The starting design was an antibody Fv modelled against a DUF1902 domain-containing protein from Methylococcaceae. All structures and effects described here were predicted rather than measured, and real binding may differ.

Target: MATIFVIDVSVCEGVWTAECDELGLVTEAASYDELTKRAGAIAPELAELNHVDLDSDSIRLRFSHEQSFNRLAG

Starting design: VH: QVQLKESGPGLVAPSQSLSITCTVSGFSLTDYHVHWVRQPPGKGLEWLGVIQVLGTTNYNSALMSRVSISKDNSKSQVFLKMKSLQTDDTAMYYCARGPDYYSAFYYLMDYWGQGTSVTVSS VL: QAVVTQESALTTSPGETVTLTCRSSTGAVTNGHFANWVQEKPDHLFTGLIGGTSKRFPGVPARFSGSLIGDKAALTITGAQTEDEAIYFCALAHKRRVVFGGGTKLTVL

The predicted pose of the binder on its target:
């Protein structure tokens, strides 16, 4: 059974930020791809530190980022 | 040898702006985050905010409309700016080294500067 | 809106074990609050001791240890020394922000 952690993603002036309050995760990167790799590298350690009951094979990260596409839609 | 040193104006009139510079040595601002903290006289510590390696900032929510943190990596300097000062902004102001860029432990503060005293008085 | 609470003062003697605690108004302290412990000595000399609940920084004496005890973060000094007389602040991370406690003045008599 996978435990899903929602990672809030934002970008400002070319810098991507990932945040997850449940994990205490905060990191940044120069691209979205790098950001997801960094979050994936540190999330298991953070989950273990927070004593979240885990099957370590079953951590899943959901990256949530909203962008306006209103110009294209409309 | 890791060192941080704050330099500020000392005395500031009410309603004016504050600028403090933190000069670092023994590590690079391209490798480590930096925090700002203050301590009013006879009181505890208050976190002001942090600037991350790539420039992302996070601020104390009570102060975020008045506080700005920036840096110049090539000069090894981090800047704290604060506007609309009042007498209760009188404090010692410190910068502290945060974790390295790759650390999972975002909120560490291991090395502290000596602090700079700022008095807000007419 | 979190408030972090510490004992205002504690007294111990050389050689004794003393534990300082750090409580959050938002609930139990977990490792995800990344408890930091900072020592303040005279002339505004601040030194980080422990971060991430239990990770002692390089050069910090082994008598300092950090842990979670019940719903609180704790700093334990095993075999207190007279030089440990200082003010100790804890800091907890909450929603990308850091909140300091009011500090505990430790007296070693």
């Amino acid at each position: 059974m996978a435990t899903i952690f929602v990672i809030d993603v934002s970008v400002c002036e070319g810098v991507w930020t990932a945040e997850c309050d449940e994990l205490g995760l905060v990191t940044e990167a120069a691209s979205y791809d790098e950001l997801t790799k960094r979050a994936g590298a540190i999330a298991p350690e953070l989950a273990e530190l927070n004593h979240v009951d885990l099957d370590s094979d079953s951590i899943r990260l959901r990256f949530s980022h909203e962008q306006s596409f209103n110009r294209l839609a409309g | 040898q890791v060192q941080l040193k704050e330099s500020g104006p000392g005395l500031v009139a009410p309603s004016q702006s504050l600028s403090i510079t933190c000069t670092v040595s023994g590590f690079s601002l391209t490798d480590y985050h930096v925090h700002w903290v203050r301590q009013p006289p006879g009181k505890g510590l208050e976190w002001l905010g942090v600037i991350q390696v790539l420039g992302t900032t996070n601020y104390n929510s009570a102060l975020m409309s008045r506080v700005s943190i920036s840096k110049d990596n090539s000069k090894s300097q981090v800047f704290l700016k604060m506007k609309s000062l009042q007498t209760d902004d009188t404090a010692m102001y410190y910068c502290a080294r945060g974790p390295d860029y790759y650390s999972a432990f975002y909120y560490l503060m291991d090395y502290w500067g000596q602090g700079t005293s700022v008095t807000v008085s007419s | 809106q979190a408030v972090v609470t510490q004992e205002s003062a504690l007294t111990t003697s050389p050689g004794e074990t003393v534990t300082l605690t750090c409580r959050s108004s938002t609930g139990a302290v977990t490792n995800g609050h990344f408890a930091n412990w900072v020592q303040e000595k005279p002339d505004h000399l601040f030194t980080g001791l422990i971060g991430g609940t239990s990770k002692r920084f390089p050069g910090v004496p082994a008598r300092f240890s950090g842990s979670l005890i019940g719903d609180k973060a704790a700093l334990t000094i095993t075999g207190a020394q007279t030089e440990d007389e200082a003010i100790y602040f804890c800091a907890l991370a909450h929603k990308r922000r850091v909140v300091f406690g009011g500090g505990t003045k430790l007296t070693v008599l």

Numbering runs sequentially along each chain. Antibody residues are marked heavy or light, and unmarked residues belong to the target.

CDR-H2 lay along a target strand, with heavy Val53, Leu54 and Thr56 hydrogen-bonded to Glu28. In CDR-H3, heavy Tyr101 bridged Glu28 and Arg38, while the rest of the loop covered Val26, Ile42 and Leu49. CDR-L1 met Gly24 and the helix carrying Leu46, Leu49 and Asn50. From CDR-L3, light Arg96 formed a salt bridge with Glu19.

## Mutant 1

The call for light N31D was that predicted binding stayed flat. Aspartate kept the contact with Leu49 and a hydrogen bond to His51 but, lacking the amide donor, lost the bond to the Leu49 backbone. That bond appeared dispensable, and the start remained the working design.

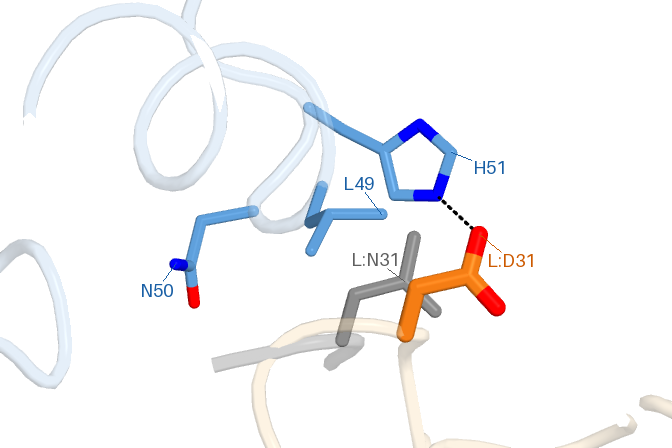
Light N31D near Leu49, Asn50 and His51, with the old side chain gray, the new one orange and target residues blue. These views use one predicted model apiece and draw its polar contacts as dashes; the text goes by what most predictions agree on, which may be fewer bonds.

## Mutant 2

Looked at light N31F with light R96W. The predicted call was reduced binding, and both were dropped. The complex could not be placed reliably, so its contacts were unknown. Tryptophan's inability to form the Glu19 salt bridge was one possible cause.

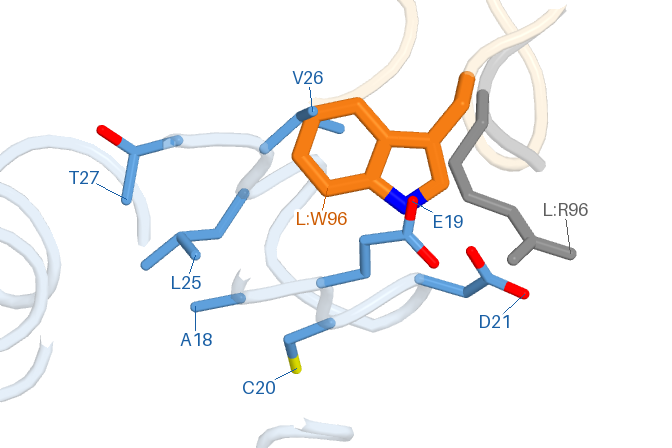
Light R96W laid onto the earlier design's pose, near Glu19, Asp21 and Val26.

## Mutant 3

Heavy V53P with heavy Y102N tended to leave predicted binding alone, and neither was kept. Proline, which has no backbone NH, lost the hydrogen bond to Glu28. Heavy residue 102 only grazed Arg38 in either form, suggesting that its ring had contributed little.

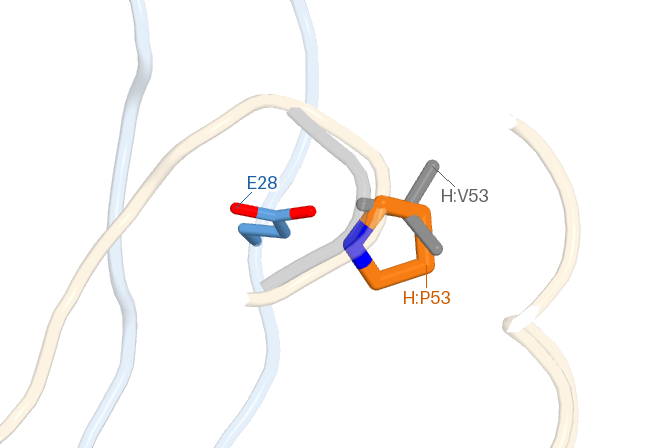
Heavy V53P beside Glu28.

## Mutant 4

For light G32I, the call was that predicted binding went up. Glycine had made a backbone hydrogen bond to Asn50, whereas isoleucine rested against that residue, probably filling space that glycine left empty. This became the working design.

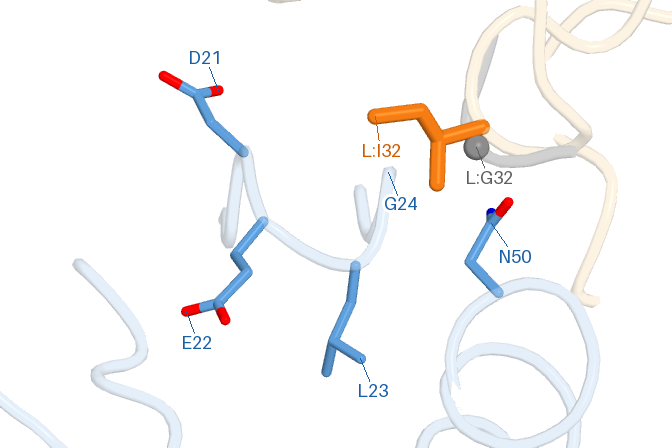
Light G32I near Leu23, Gly24 and Asn50.

## Mutant 5

Looked at heavy F105G with light K95Y, which reduced predicted binding and was set aside. Glycine gave up the ring's contact with Leu49 and only brushed Val26. Tyrosine still met Asp21, but without lysine's complementary charge, and heavy Thr56 lost its packing against Thr17. Either mutation could have been responsible.

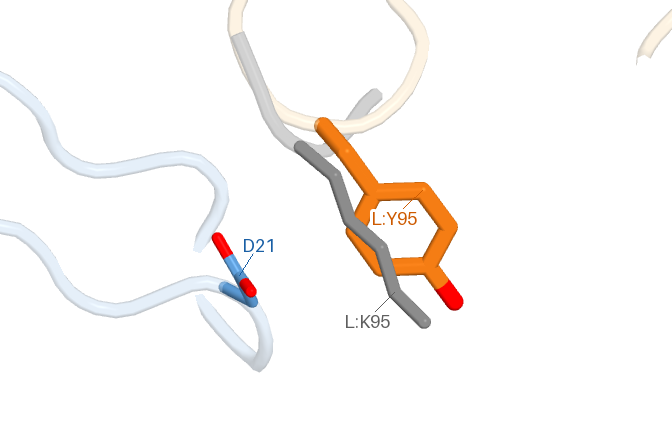
Light K95Y beside Asp21.

## Mutant 6

Light A93G with light R97Q tended to improve predicted binding, and both joined the working design. Neither position touched the target consistently before or after, but nearby light Arg96 regained a Val26 contact seen at the start. An indirect adjustment of CDR-L3 was plausible, though the contacts did not establish it.

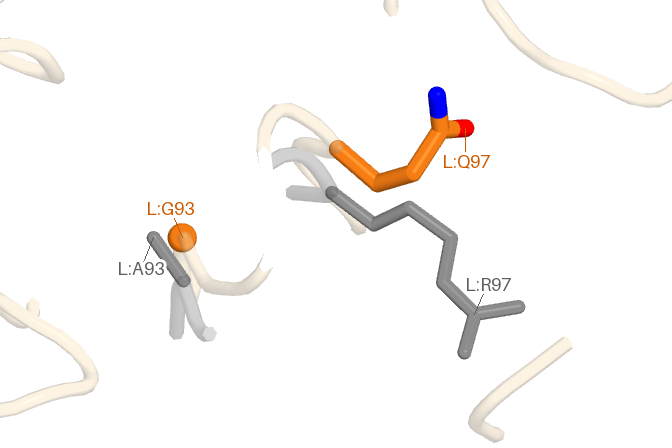
Light A93G and R97Q, with no target residue close enough to draw.

## Mutant 7

The call for heavy Q52S and V53P with light N31R and I32V was flat predicted binding, so none was kept. Serine gained a hydrogen bond to Glu28 as proline lost one. Arginine lay against Leu49 and Asn50 without the former backbone bond, and valine met Leu23 and Asn50. Gains and losses may have cancelled.

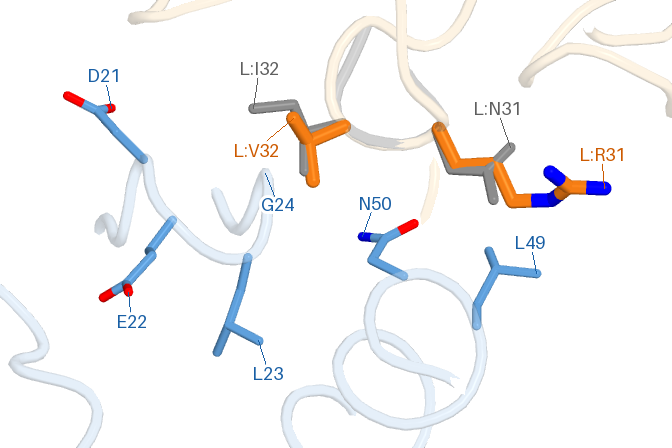
Light I32V and N31R near Leu23, Leu49 and Asn50.

## Mutant 8

Looked at heavy Y106P with light N31G. The predicted call was no real change in binding, and the working design stood. Proline covered Val26 as tyrosine had, while glycine let go of Leu49. Perhaps in compensation, light Ile32 reached Leu23 and light His94 hydrogen-bonded to the Asp21 backbone.

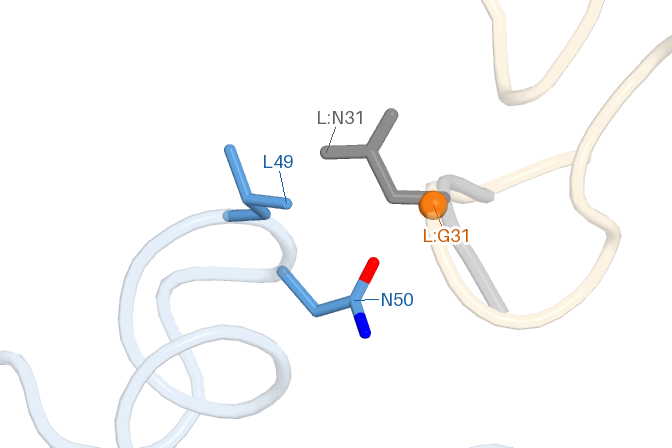
Light N31G near Leu49 and Asn50.

## Mutant 9

Heavy Y101S, F105D and Y107W with light F34W worsened predicted binding greatly and were discarded. Serine lost tyrosine's bond to the Glu28 backbone and its packing against Arg38, and aspartate abandoned hydrophobic Leu49. Heavy Trp107 stayed peripheral, while light Trp34 kept Leu46 and bonded to the Gly24 backbone. The missing CDR-H3 rings seemed the likeliest cause, though neither was tested alone.

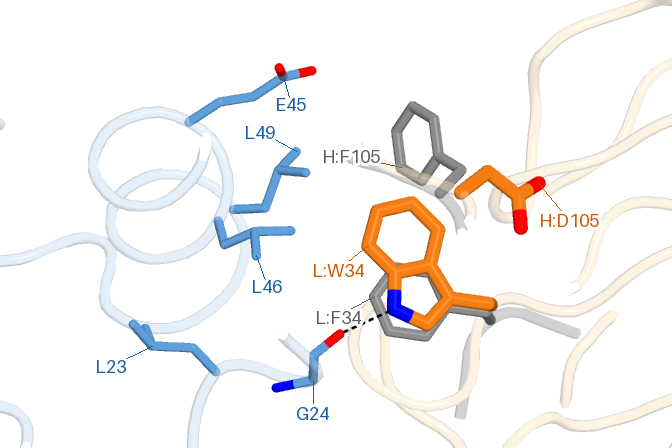
Light F34W and heavy F105D near Gly24, Glu45, Leu46 and Leu49.

## Mutant 10

For heavy L54V, Y102W and Y106D with light R96E, predicted binding was sharply down, and nothing was carried forward. No dependable pose emerged to explain it. Glutamate in place of Glu19's salt-bridge partner could have caused repulsion, and aspartate would have been a poor match for hydrophobic Val26.

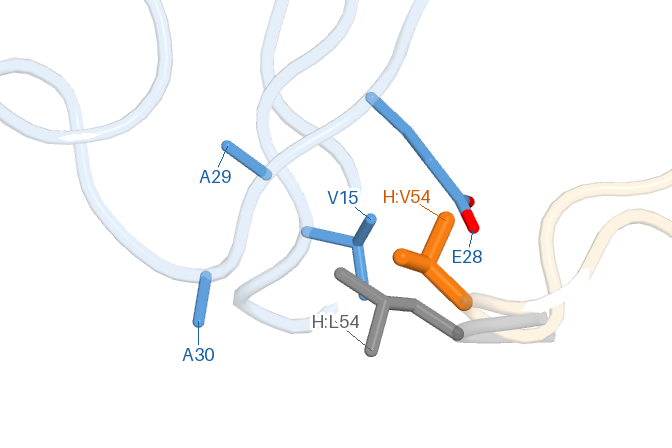
Heavy L54V laid onto the earlier design's pose, near Val15, Glu28, Ala29 and Ala30.

## Mutant 11

Looked at heavy N58F, which did essentially nothing to predicted binding and was not adopted. Asparagine had made no lasting contact, and the ring only skimmed Thr17 and Val26, apparently burying too little surface to matter. Heavy Tyr101 also settled against Glu28.

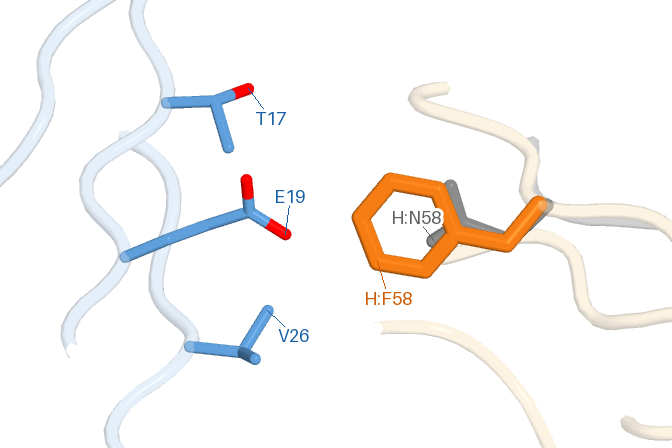
Heavy N58F near Thr17, Glu19 and Val26.

## Mutant 12

Light N31G by itself tended to leave predicted binding alone, so the working design was unchanged. Glycine lost both the packing and the hydrogen bond at Leu49, keeping only faint contact there and at Asn50. Asparagine again appeared unnecessary.

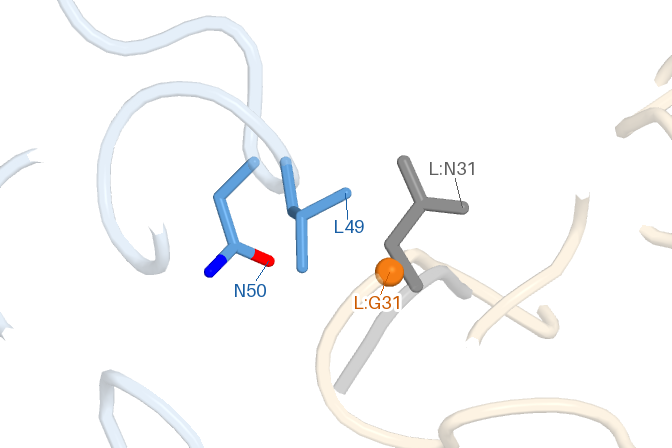
Light N31G beside Leu49 and Asn50.

## Mutant 13

The call for heavy Y106N was flat predicted binding, and it was not kept. Tyrosine's contact with Val26 faded to a glancing one. Meanwhile heavy Tyr101 leaned on Glu28 and light Ile32 on Leu23 and Gly24, which may have offset the loss.

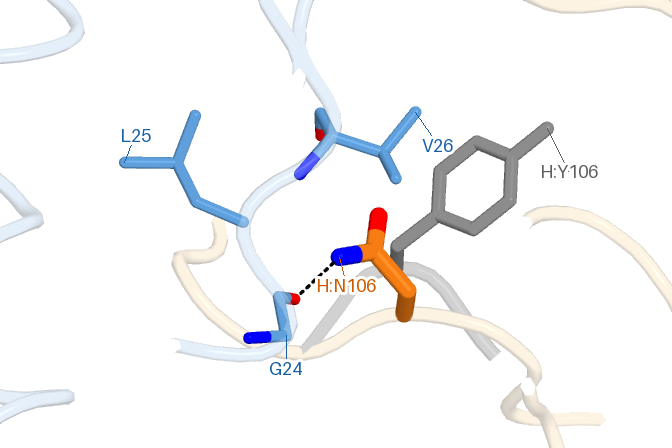
Heavy Y106N near Gly24, Leu25 and Val26.

## Mutant 14

Looked at heavy Q52F, N58F and Y106P with light N31G. The predicted call was enhanced binding, and all four entered the working design. Heavy Phe52 kept glutamine's contact with Glu28 and also reached Val26, joining heavy Phe58 and Pro106 there as light Arg96 withdrew. Light Gly31 largely released Leu49, while heavy Phe105 gained Glu45.

A hydrophobic cluster around Val26 was a reasonable explanation. The other three mutations had been neutral in earlier mutants, but heavy Q52F was never tried alone, so the credit stayed with the combination.

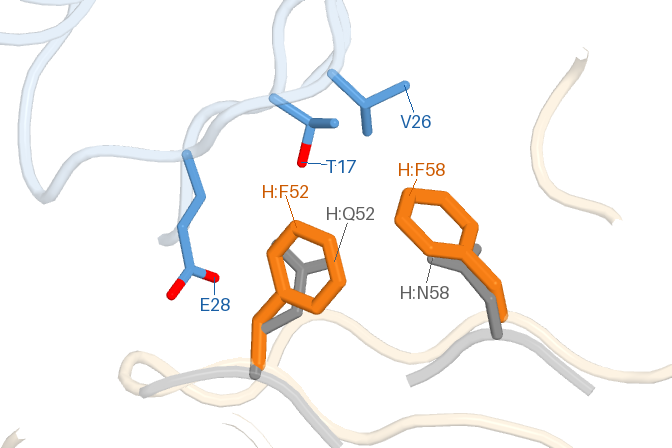
Heavy Q52F and N58F near Thr17, Val26 and Glu28.

## Mutant 15

Heavy F52S, L54T, Y101N and Y107F together made predicted binding far worse and were dropped. Serine and threonine hydrogen-bonded to Glu28 but surrendered contacts with Val26, Ala29 and Ala30. Asparagine no longer reached Glu28, heavy Val53 and Thr56 lost their backbone bonds to it, and heavy Phe107 made no stable contact. The new polar bonds apparently could not replace the close fit along the strand.

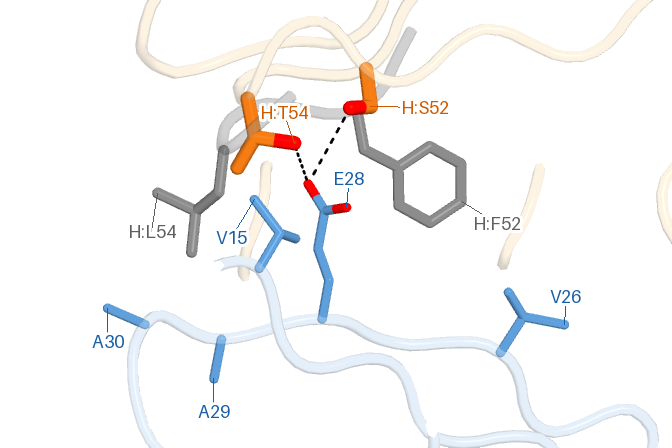
Heavy L54T and F52S near Val15, Val26, Glu28, Ala29 and Ala30.

## Mutant 16

The call for heavy L54E with heavy P106F was that predicted binding fell steeply, and neither was kept. Glutamate retained most of leucine's contacts but lost Ala30, phenylalanine still covered Val26, and heavy Tyr101 lost its bond to the Glu28 backbone. A carboxylate beside hydrophobic Val15 and acidic Glu28 was probably costly, although replacing proline could also have disturbed CDR-H3.

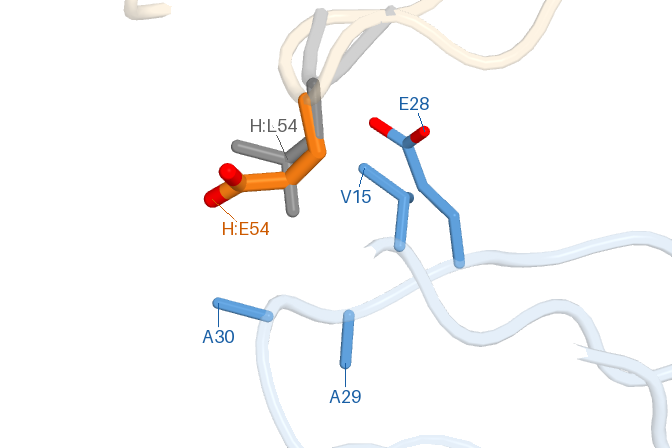
Heavy L54E near Val15, Glu28, Ala29 and Ala30.

## What the predictions favored

Mutant 14 was the best design overall, with predicted binding far better than the start and a confidently modelled interface. It carried heavy Q52F, N58F and Y106P and light N31G, G32I, A93G and R97Q.

Final design: VH: QVQLKESGPGLVAPSQSLSITCTVSGFSLTDYHVHWVRQPPGKGLEWLGVIFVLGTTFYNSALMSRVSISKDNSKSQVFLKMKSLQTDDTAMYYCARGPDYYSAFPYLMDYWGQGTSVTVSS VL: QAVVTQESALTTSPGETVTLTCRSSTGAVTGIHFANWVQEKPDHLFTGLIGGTSKRFPGVPARFSGSLIGDKAALTITGAQTEDEAIYFCALGHKRQVVFGGGTKLTVL

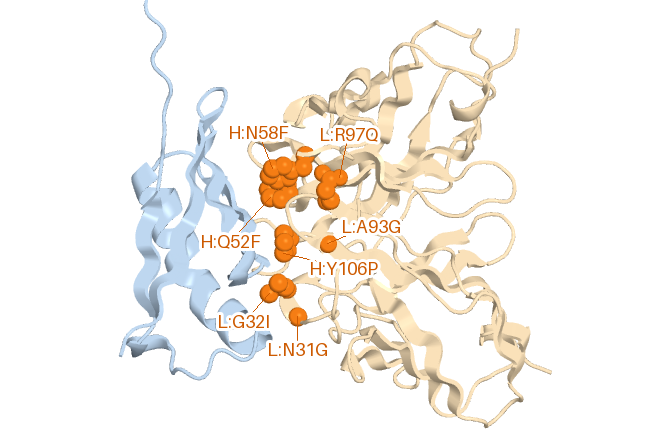
The whole final complex, with the target pale blue, the binder pale orange and side chains that differ from the start as orange spheres.

The predictions favored hydrophobic cover of the target's strands around a preserved set of hydrogen bonds to Glu28. That meant aromatic rings at heavy 52 and 58 beside Val26, leucine at heavy 54 over Val15, and bonding from heavy Thr56 and Tyr101. Toward the helix, they favored nonpolar bulk at light 32 and designs that retained heavy Phe105 and light Phe34. Light Lys95 and Arg96 supplied positive charge facing Asp21 and Glu19. Light 31 and heavy 106 accepted several side chains, and the light Gly93 and Gln97 pair helped without direct contact.

The changes to avoid, all inferred from combined mutations, were acidic residues at heavy 54, 105 or 106 or light 96, loss of the Glu19 salt bridge, and small side chains in place of the rings at heavy 101 and 105.